# Fitting a nanobody to a DUF6894 domain

A lone tryptophan lies in a loop near the C-terminus of the target, a DUF6894 domain-containing protein from Alphaproteobacteria. It shares the binding site with several prolines, a strand bearing tyrosine and arginine, and a helix rich in acidic side chains. The binder is a nanobody (VHH) of 115 residues.

Target sequence: MPYYSFDLVVGEEFKNQGGIILEDIEVASDRADQLACELSQVKPELQQRGCAVRVTDRDQNEVYRTPLDPVPAWQR

Starting nanobody: QVQLVESGGGLVQAGGSLRLSCAASGFTSPIYLSYWYRQAPGKEREWVAAIKWSNGKTEYADSVKGRFTISRDNAKNTVYLQMNSLKPEDTAVYYCYVVSGGEYWGQGTQVTVSA

This is the structural model for those sequences.
Amino acid sequence: MPYYSFDLVVGEEFKNQGGIILEDIEVASDRADQLACELSQVKPELQQRGCAVRVTDRDQNEVYRTPLDPVPAWQR
Amino acid sequence: QVQLVESGGGLVQAGGSLRLSCAASGFTSPIYLSYWYRQAPGKEREWVAAIKWSNGKTEYADSVKGRFTISRDNAKNTVYLQMNSLKPEDTAVYYCYVVSGGEYWGQGTQVTVSA
């Protein structure tokens, strides 16, 4: 099963949030959406700063990105 | 070179319909997400609708649920907003926002709904 790493993108900086083995990119994208929603709630000051959660694969290729603004509405 | 071109705006009477389009070109990465935002004069920009391109999952602001539909055409790299039952309160500049290998905004298209 593939490995995915998650970063919080703040401007030009990437702040690693950890990595995990997940079934596929759809599961990883759902996890990224959940993380973006949680960060928006816990740290609302990030919402209007152009922040995003970025997902990379084992080869460090970006495979998904979701912004914190708007707050993600599709909950899983 | 990445470009987003919105079209479909205009003047319409209350109760009418419009379909907005946002054609994306110059992208070498897949589009992950598309959003529509709007901004009325003197108001803050507000989120309207979102679609996840991989599976077609959608979400809407409460103010437009049941009246607006977001969709996408993967083959044309185009996102749409079908706006039905328009109200004067829907008057705004509508912006396309696309997430791919970066985050990109269109220039906006004016929608004006007369009473």
């Amino acid at each position: 099963m593939p490995y995915y790493s998650f970063d919080l993108v703040v401007g030009e900086e990437f702040k690693n949030q950890g990595g995990i083995i997940l079934e596929d990119i759809e599961v990883a994208s759902d996890r990224a959406d959940q993380l973006a929603c949680e960060l928006s709630q816990v740290k609302p000051e990030l919402q209007q700063r152009g922040c995003a959660v970025r997902v990379t694969d084992r080869d460090q290729n970006e495979v998904y990105r979701t912004p914190l603004d708007p707050v993600p509405a599709w909950q899983r | 070179q990445v470009q987003l071109v919105e079209s479909g705006g205009g003047l319409v009477q209350a109760g009418g319909s419009l379909r907005l389009s946002c054609a994306a070109s110059g992208f070498t990465s897949p589009i992950y997400l598309s959003y529509w935002y709007r901004q009325a004069p003197g108001k803050e920009r507000e989120w309207v609708a979102a679609i996840k391109w991989s599976n077609g999952k959608t979400e809407y602001a409460d103010s437009v649920k049941g009246r607006f539909t977001i969709s996408r055409d993967n083959a044309k790299n185009t996102v749409y907003l079908q706006m039905n039952s328009l109200k004067p309160e829907d008057t705004a500049v509508y912006y396309c926002y696309v997430v791919s290998g970066g985050e990109y905004w269109g220039q906006g298209t004016q929608v004006t709904v007369s009473a």

All structures here are models, and the effects on binding are computed estimates that no experiment has tested. Residues are numbered sequentially along each chain, without an antibody numbering scheme.

At the start, the nanobody's CDR1 lies against target residues 62–66, CDR2 faces the helix and target W74, CDR3 reaches target R65 and P67, and framework aromatics rest on target P70. Each variant is made from the running best and compared with it.

## The proline loop and the edges of the site

What does Y35→W do in the nanobody's CDR1? Computed binding goes down, and the starting design remains the running best. The tyrosine packs on target P70, as do binder Y37 and W47. With tryptophan, the model cannot place the nanobody reliably. Aromatic rings generally stack well on proline, but the larger indole may not fit a spot that neighbouring rings already share.

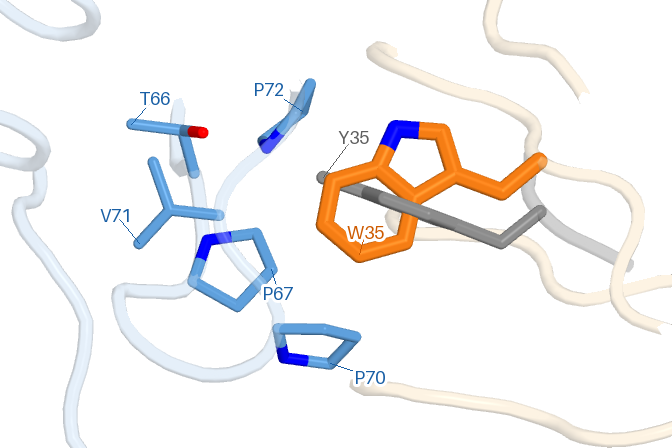
Y35→W near target P67, P70 and V71, with the old side chain in gray, the new one in orange and target residues in blue. Dashes in these pictures mark polar contacts in a single prediction; some don't hold up in repeat predictions, and the text doesn't count them.

How does S54→D fare in CDR2? Predicted binding is essentially unchanged, and the mutation is not kept. Serine forms a hydrogen bond with target E26, whereas aspartate forms one with target S29, about a turn along the helix. One small polar contact replaces another, which may be why the exchange comes out even.

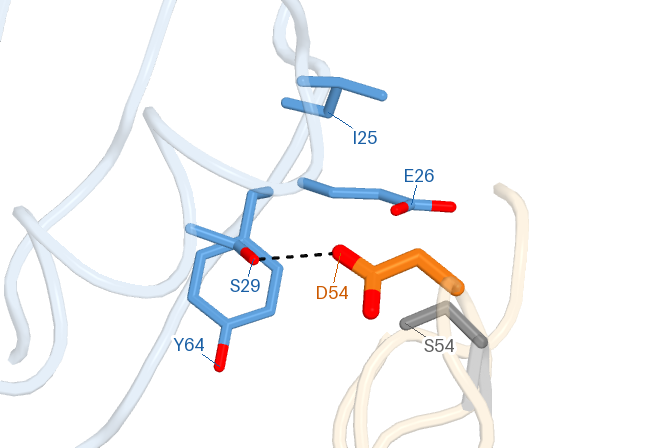
S54→D beside target I25, E26, S29 and Y64.

What happens with E103→Q in CDR3? The variant is predicted to bind better and becomes the running best. Glutamate only grazes target G50, A52, R65 and P67, while glutamine packs against R65 and makes a hydrogen bond to it. An acid might seem the natural partner for arginine, but this glutamate forms no salt bridge. A neutral amide of the same length can both donate and accept hydrogen bonds, and is probably easier to bury.

The nanobody also shifts on the target. Binder Y35 gains a hydrogen bond to the backbone of target R65, and binder W47 reaches target P67. Binder Y32 leaves target Y64 and R65 for I25, and binder L33 loses target T66. The benefit may therefore come partly from the new pose.

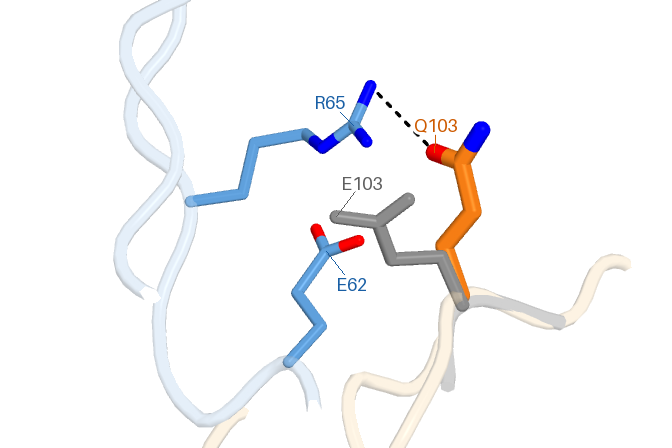
E103→Q near target E62 and R65, with the old binder laid onto the new pose.

## The helix and the strand

What is the effect of K52→N in CDR2? It is predicted to be strongly negative, so lysine stays. In the running best, this lysine forms a hydrogen bond with target S29 and packs on W74, near the acidic D30 and D33. The asparagine variant has no dependable pose. Being short and neutral, asparagine probably cannot lie along the tryptophan and reach the helix too, and it offers the acids no counter-charge.

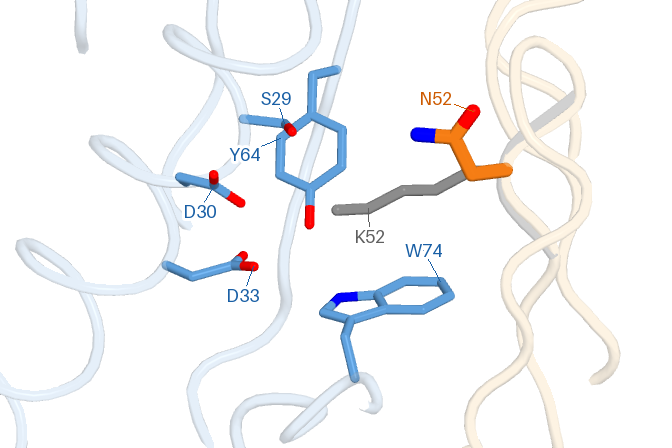
K52→N near target S29, D30, D33, Y64 and W74, with the variant laid onto the earlier design's pose.

Where does Y32→K in CDR1 leave the design? It ranks far lower and is set aside. The tyrosine packs on target I25 and V63, both nonpolar, and with lysine the model finds no convincing complex. A flexible, charged chain seems a poor substitute for a broad ring on this patch.

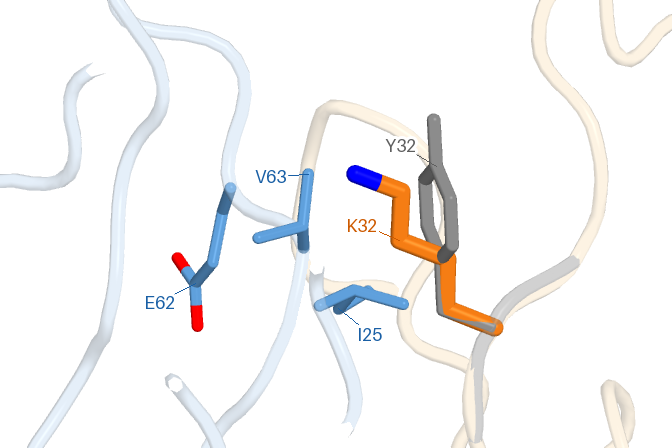
Y32→K near target I25, E62 and V63, with the variant laid onto the earlier design's pose.

What follows from Q103→R in CDR3? Predicted binding is reduced, and glutamine is retained. Its packing and hydrogen bond with target R65 give way to an uncertain pose. Arginine is longer and would bring a positive charge close to the target's own arginine, so crowding or repulsion could be responsible.

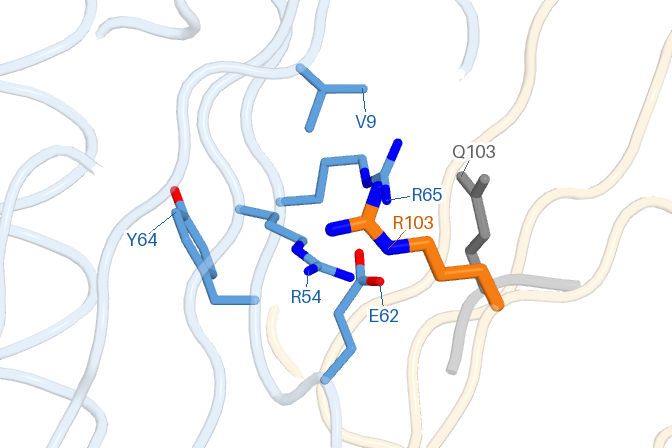
Q103→R near target R54, E62 and R65, with the variant laid onto the earlier design's pose.

## Along the strand and the tryptophan

How does the design respond to A50→M in CDR2? It ranks about level with the running best, which stays as it is. Alanine packs on target W74, yet the longer methionine holds no consistent contact with the target. The pose moves, with binder Y32 trading target I25 for Y64 and R65. Binder L33 trades target Y64 for T66, and binder Y35 loses its hydrogen bond to the R65 backbone. These gains and losses may roughly cancel.

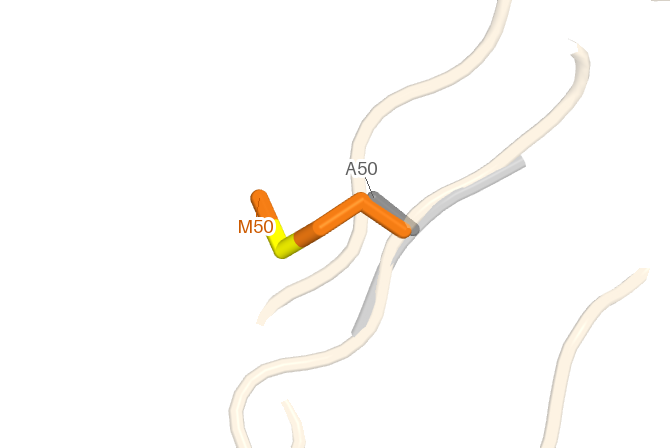
A50→M, with the old binder laid onto the new pose and no target residue close enough to be drawn.

What comes of G102→P in CDR3? Computed binding goes down, so glycine remains. The glycine merely brushes target E62, and proline makes no lasting contact. The nanobody shifts, and binder Y32 gains a hydrogen bond to target E62 and packing on Y64 and R65, while losing I25. Binder Y35 loses its hydrogen bond to the R65 backbone, and binder W47 comes off target P67. Proline restricts the backbone far more than glycine does, so the cost may arise indirectly, through the shape of the loop.

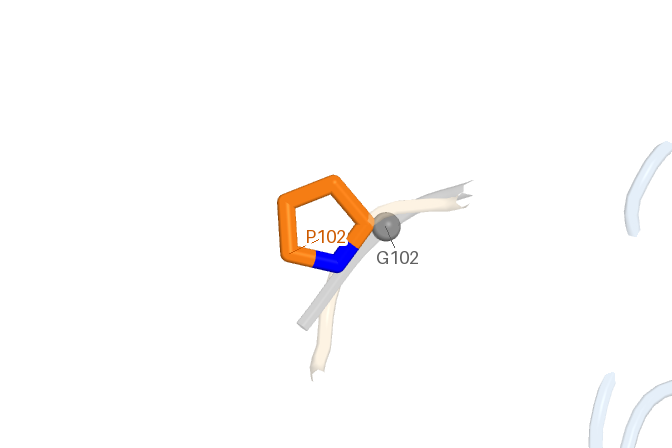
G102→P, with the old binder laid onto the new pose and no target residue close enough to be drawn.

How does Y32→D compare in CDR1? The variant is predicted to bind much worse and is dropped. Once the ring that covers target I25 and V63 is gone, the model again fails to settle on a pose. Aspartate offers little nonpolar surface and would sit near the acidic target E62. Since lysine also does badly here, the missing ring is a likelier common cause than the sign of the charge.

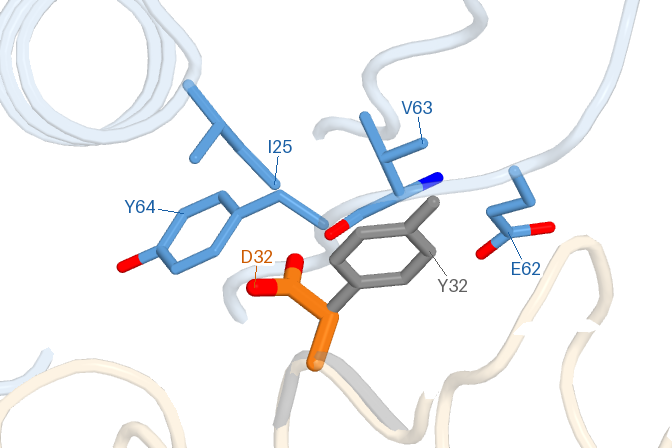
Y32→D near target I25, E62, V63 and Y64, with the variant laid onto the earlier design's pose.

What does L33→F do at the next position in CDR1? Predicted binding is sharply reduced, and leucine stays. It nestles among target Y64, R65 and W74, whereas the phenylalanine variant cannot be placed with confidence. Both side chains are hydrophobic, which points to shape as the problem. A rigid ring may be too large for the space between the strand and the tryptophan.

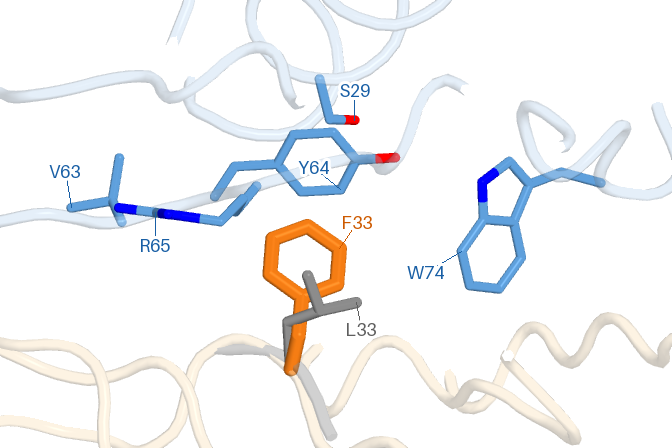
L33→F near target Y64, R65 and W74, with the variant laid onto the earlier design's pose.

## CDR2 against the helix

What is the result of S54→F in CDR2? Computed binding goes up, and this variant takes over as the running best. Serine's hydrogen bond to target E26 is lost, but the phenyl ring packs on target I25, E26, S29 and Y64, spanning helix and strand. Nearby, binder K52 gains a salt bridge with target D33, binder N55 packs on target E26, and binder K57 packs on target W74. Given that aspartate makes no real difference here, the position appears to reward covering this surface more than exchanging hydrogen bonds.

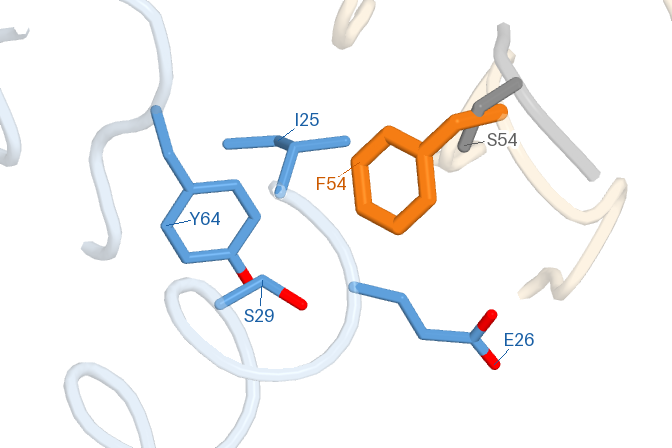
S54→F beside target I25, E26, S29 and Y64.

How does K52→Q fare in the same loop? It ranks far lower, and the running best keeps its lysine. That lysine now forms salt bridges with target D30 and D33, makes a hydrogen bond to S29, and packs on Y64 and W74. Glutamine leaves the model without a trustworthy pose. It reaches further than asparagine but is just as neutral, so the two results suggest that the positive charge matters.

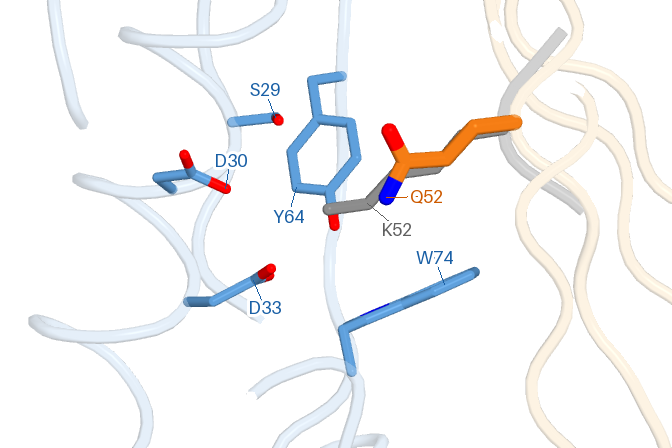
K52→Q near target S29, D30, D33, Y64 and W74, with the variant laid onto the earlier design's pose.

## CDR3 beside the strand

What happens with G101→N in CDR3? Predicted binding is improved, and the mutation joins the running best. Glycine makes a backbone-to-backbone hydrogen bond with target E62. With asparagine, the pose shifts and the backbone at this position bonds to target R65 instead. Binder Y32 gains a hydrogen bond to the E62 backbone and packs on E62 and Y64. Meanwhile binder L33 loses target R65, and binder Y35 loses both target P67 and its bond to the R65 backbone.

The contacts show no clear role for the asparagine side chain. It may favor a loop shape that seats Y32 more fully on the strand.

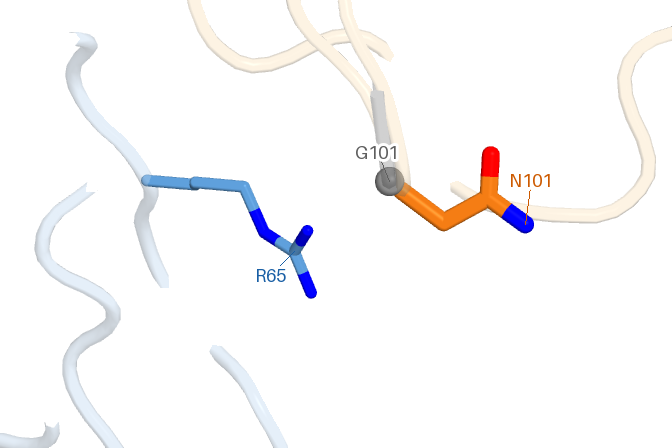
G101→N near target R65, with the old binder laid onto the new pose.

What is the effect of Q103→N in this loop? The predicted effect is negative, so glutamine stays. In the current pose it forms hydrogen bonds with the backbone of target G50 and C51, and packs on G50 and P67. Asparagine has the same amide on a chain one carbon shorter, and only skims those residues. Together with the glutamate and arginine results, this suggests that the position needs both a neutral amide and enough reach.

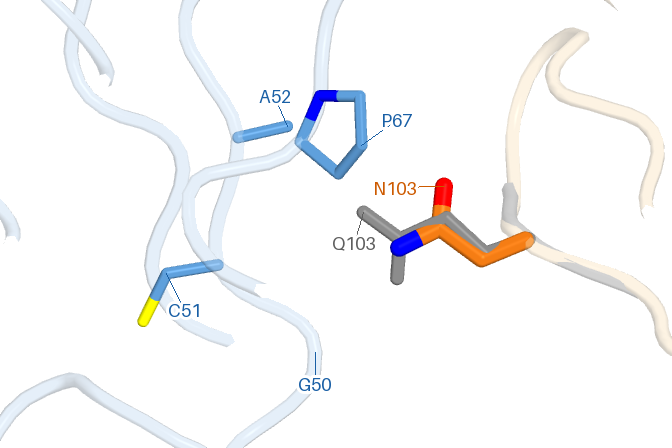
Q103→N beside target G50, C51, A52 and P67.

## Around the target's tyrosine

How does K52→R compare in CDR2? The variant is predicted to bind worse and is not carried forward, though the drop is smaller than with either amide. Arginine keeps the salt bridges with target D30 and D33 and the packing on S29, Y64 and W74. Its hydrogen bond, however, goes to Y64 in place of S29. Such similar contacts do not fully explain the loss. Charge probably preserves the interface, while lysine's compact tip may fit it better.

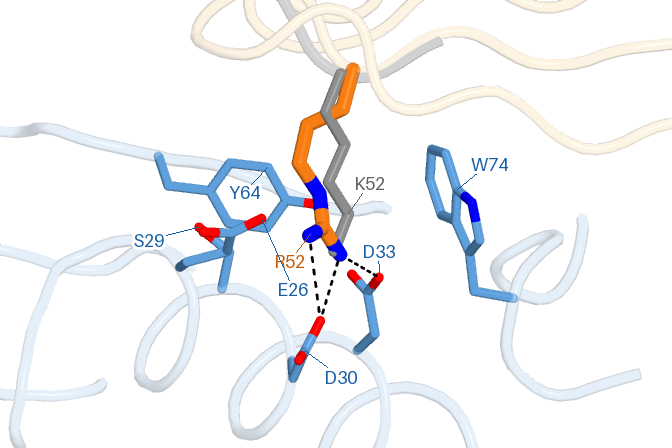
K52→R among target S29, D30, D33, Y64 and W74.

What does Y32→T do in CDR1? Computed binding goes down steeply, and tyrosine is retained. The tyrosine packs along target E62, V63, Y64 and R65 and makes a hydrogen bond to the E62 backbone. Threonine hardly reaches the strand, and binder V99 also loses its packing on target P67. A hydroxyl on a short side chain is apparently not enough. As with lysine and aspartate, the likely loss is the ring's reach and flat surface.

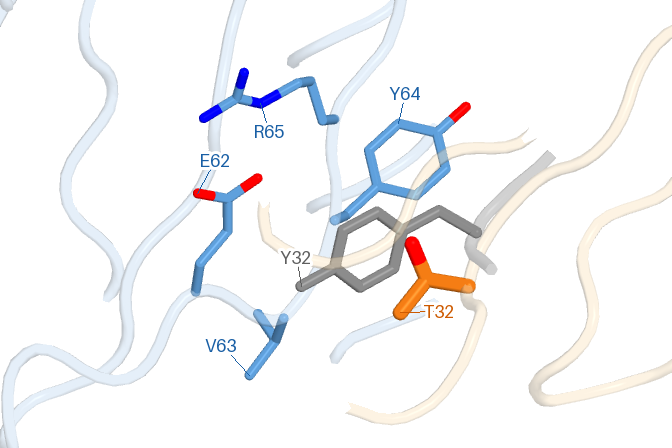
Y32→T beside target E62, V63, Y64 and R65.

## The interface as a whole

The best design overall carries S54→F/G101→N/E103→Q. It is predicted to bind far better than the starting nanobody, and its interface is modelled with confidence.

Final nanobody: QVQLVESGGGLVQAGGSLRLSCAASGFTSPIYLSYWYRQAPGKEREWVAAIKWFNGKTEYADSVKGRFTISRDNAKNTVYLQMNSLKPEDTAVYYCYVVSNGQYWGQGTQVTVSA

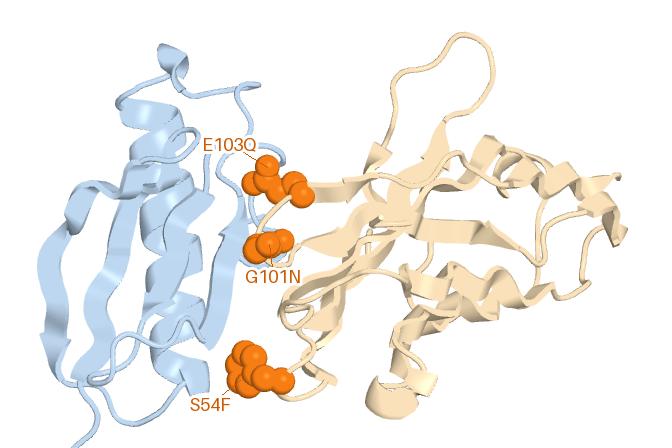
The whole final complex, with the target in pale blue, the binder in pale orange and the side chains changed by S54→F/G101→N/E103→Q as orange spheres.

The predictions favor an interface built on binder positions 32, 33 and 52, where substitutions cost the most. Position 32 wants tyrosine lying along the target strand, and charged or small polar replacements do badly. Position 33 suits leucine beside target W74, with no apparent room for phenylalanine. Position 52 wants a positive charge facing target D30 and D33, with lysine ahead of arginine and neutral amides far behind.

Around that core, the models favor phenylalanine at binder position 54 to cover the patch between the helix and target Y64. They prefer glutamine at 103, long enough to reach the backbone of target G50 and C51, and asparagine over glycine at 101, perhaps for loop shape. They give no reason to enlarge alanine 50, and they weigh against tryptophan at 35, proline at 102, and a charged or shorter side chain at 103.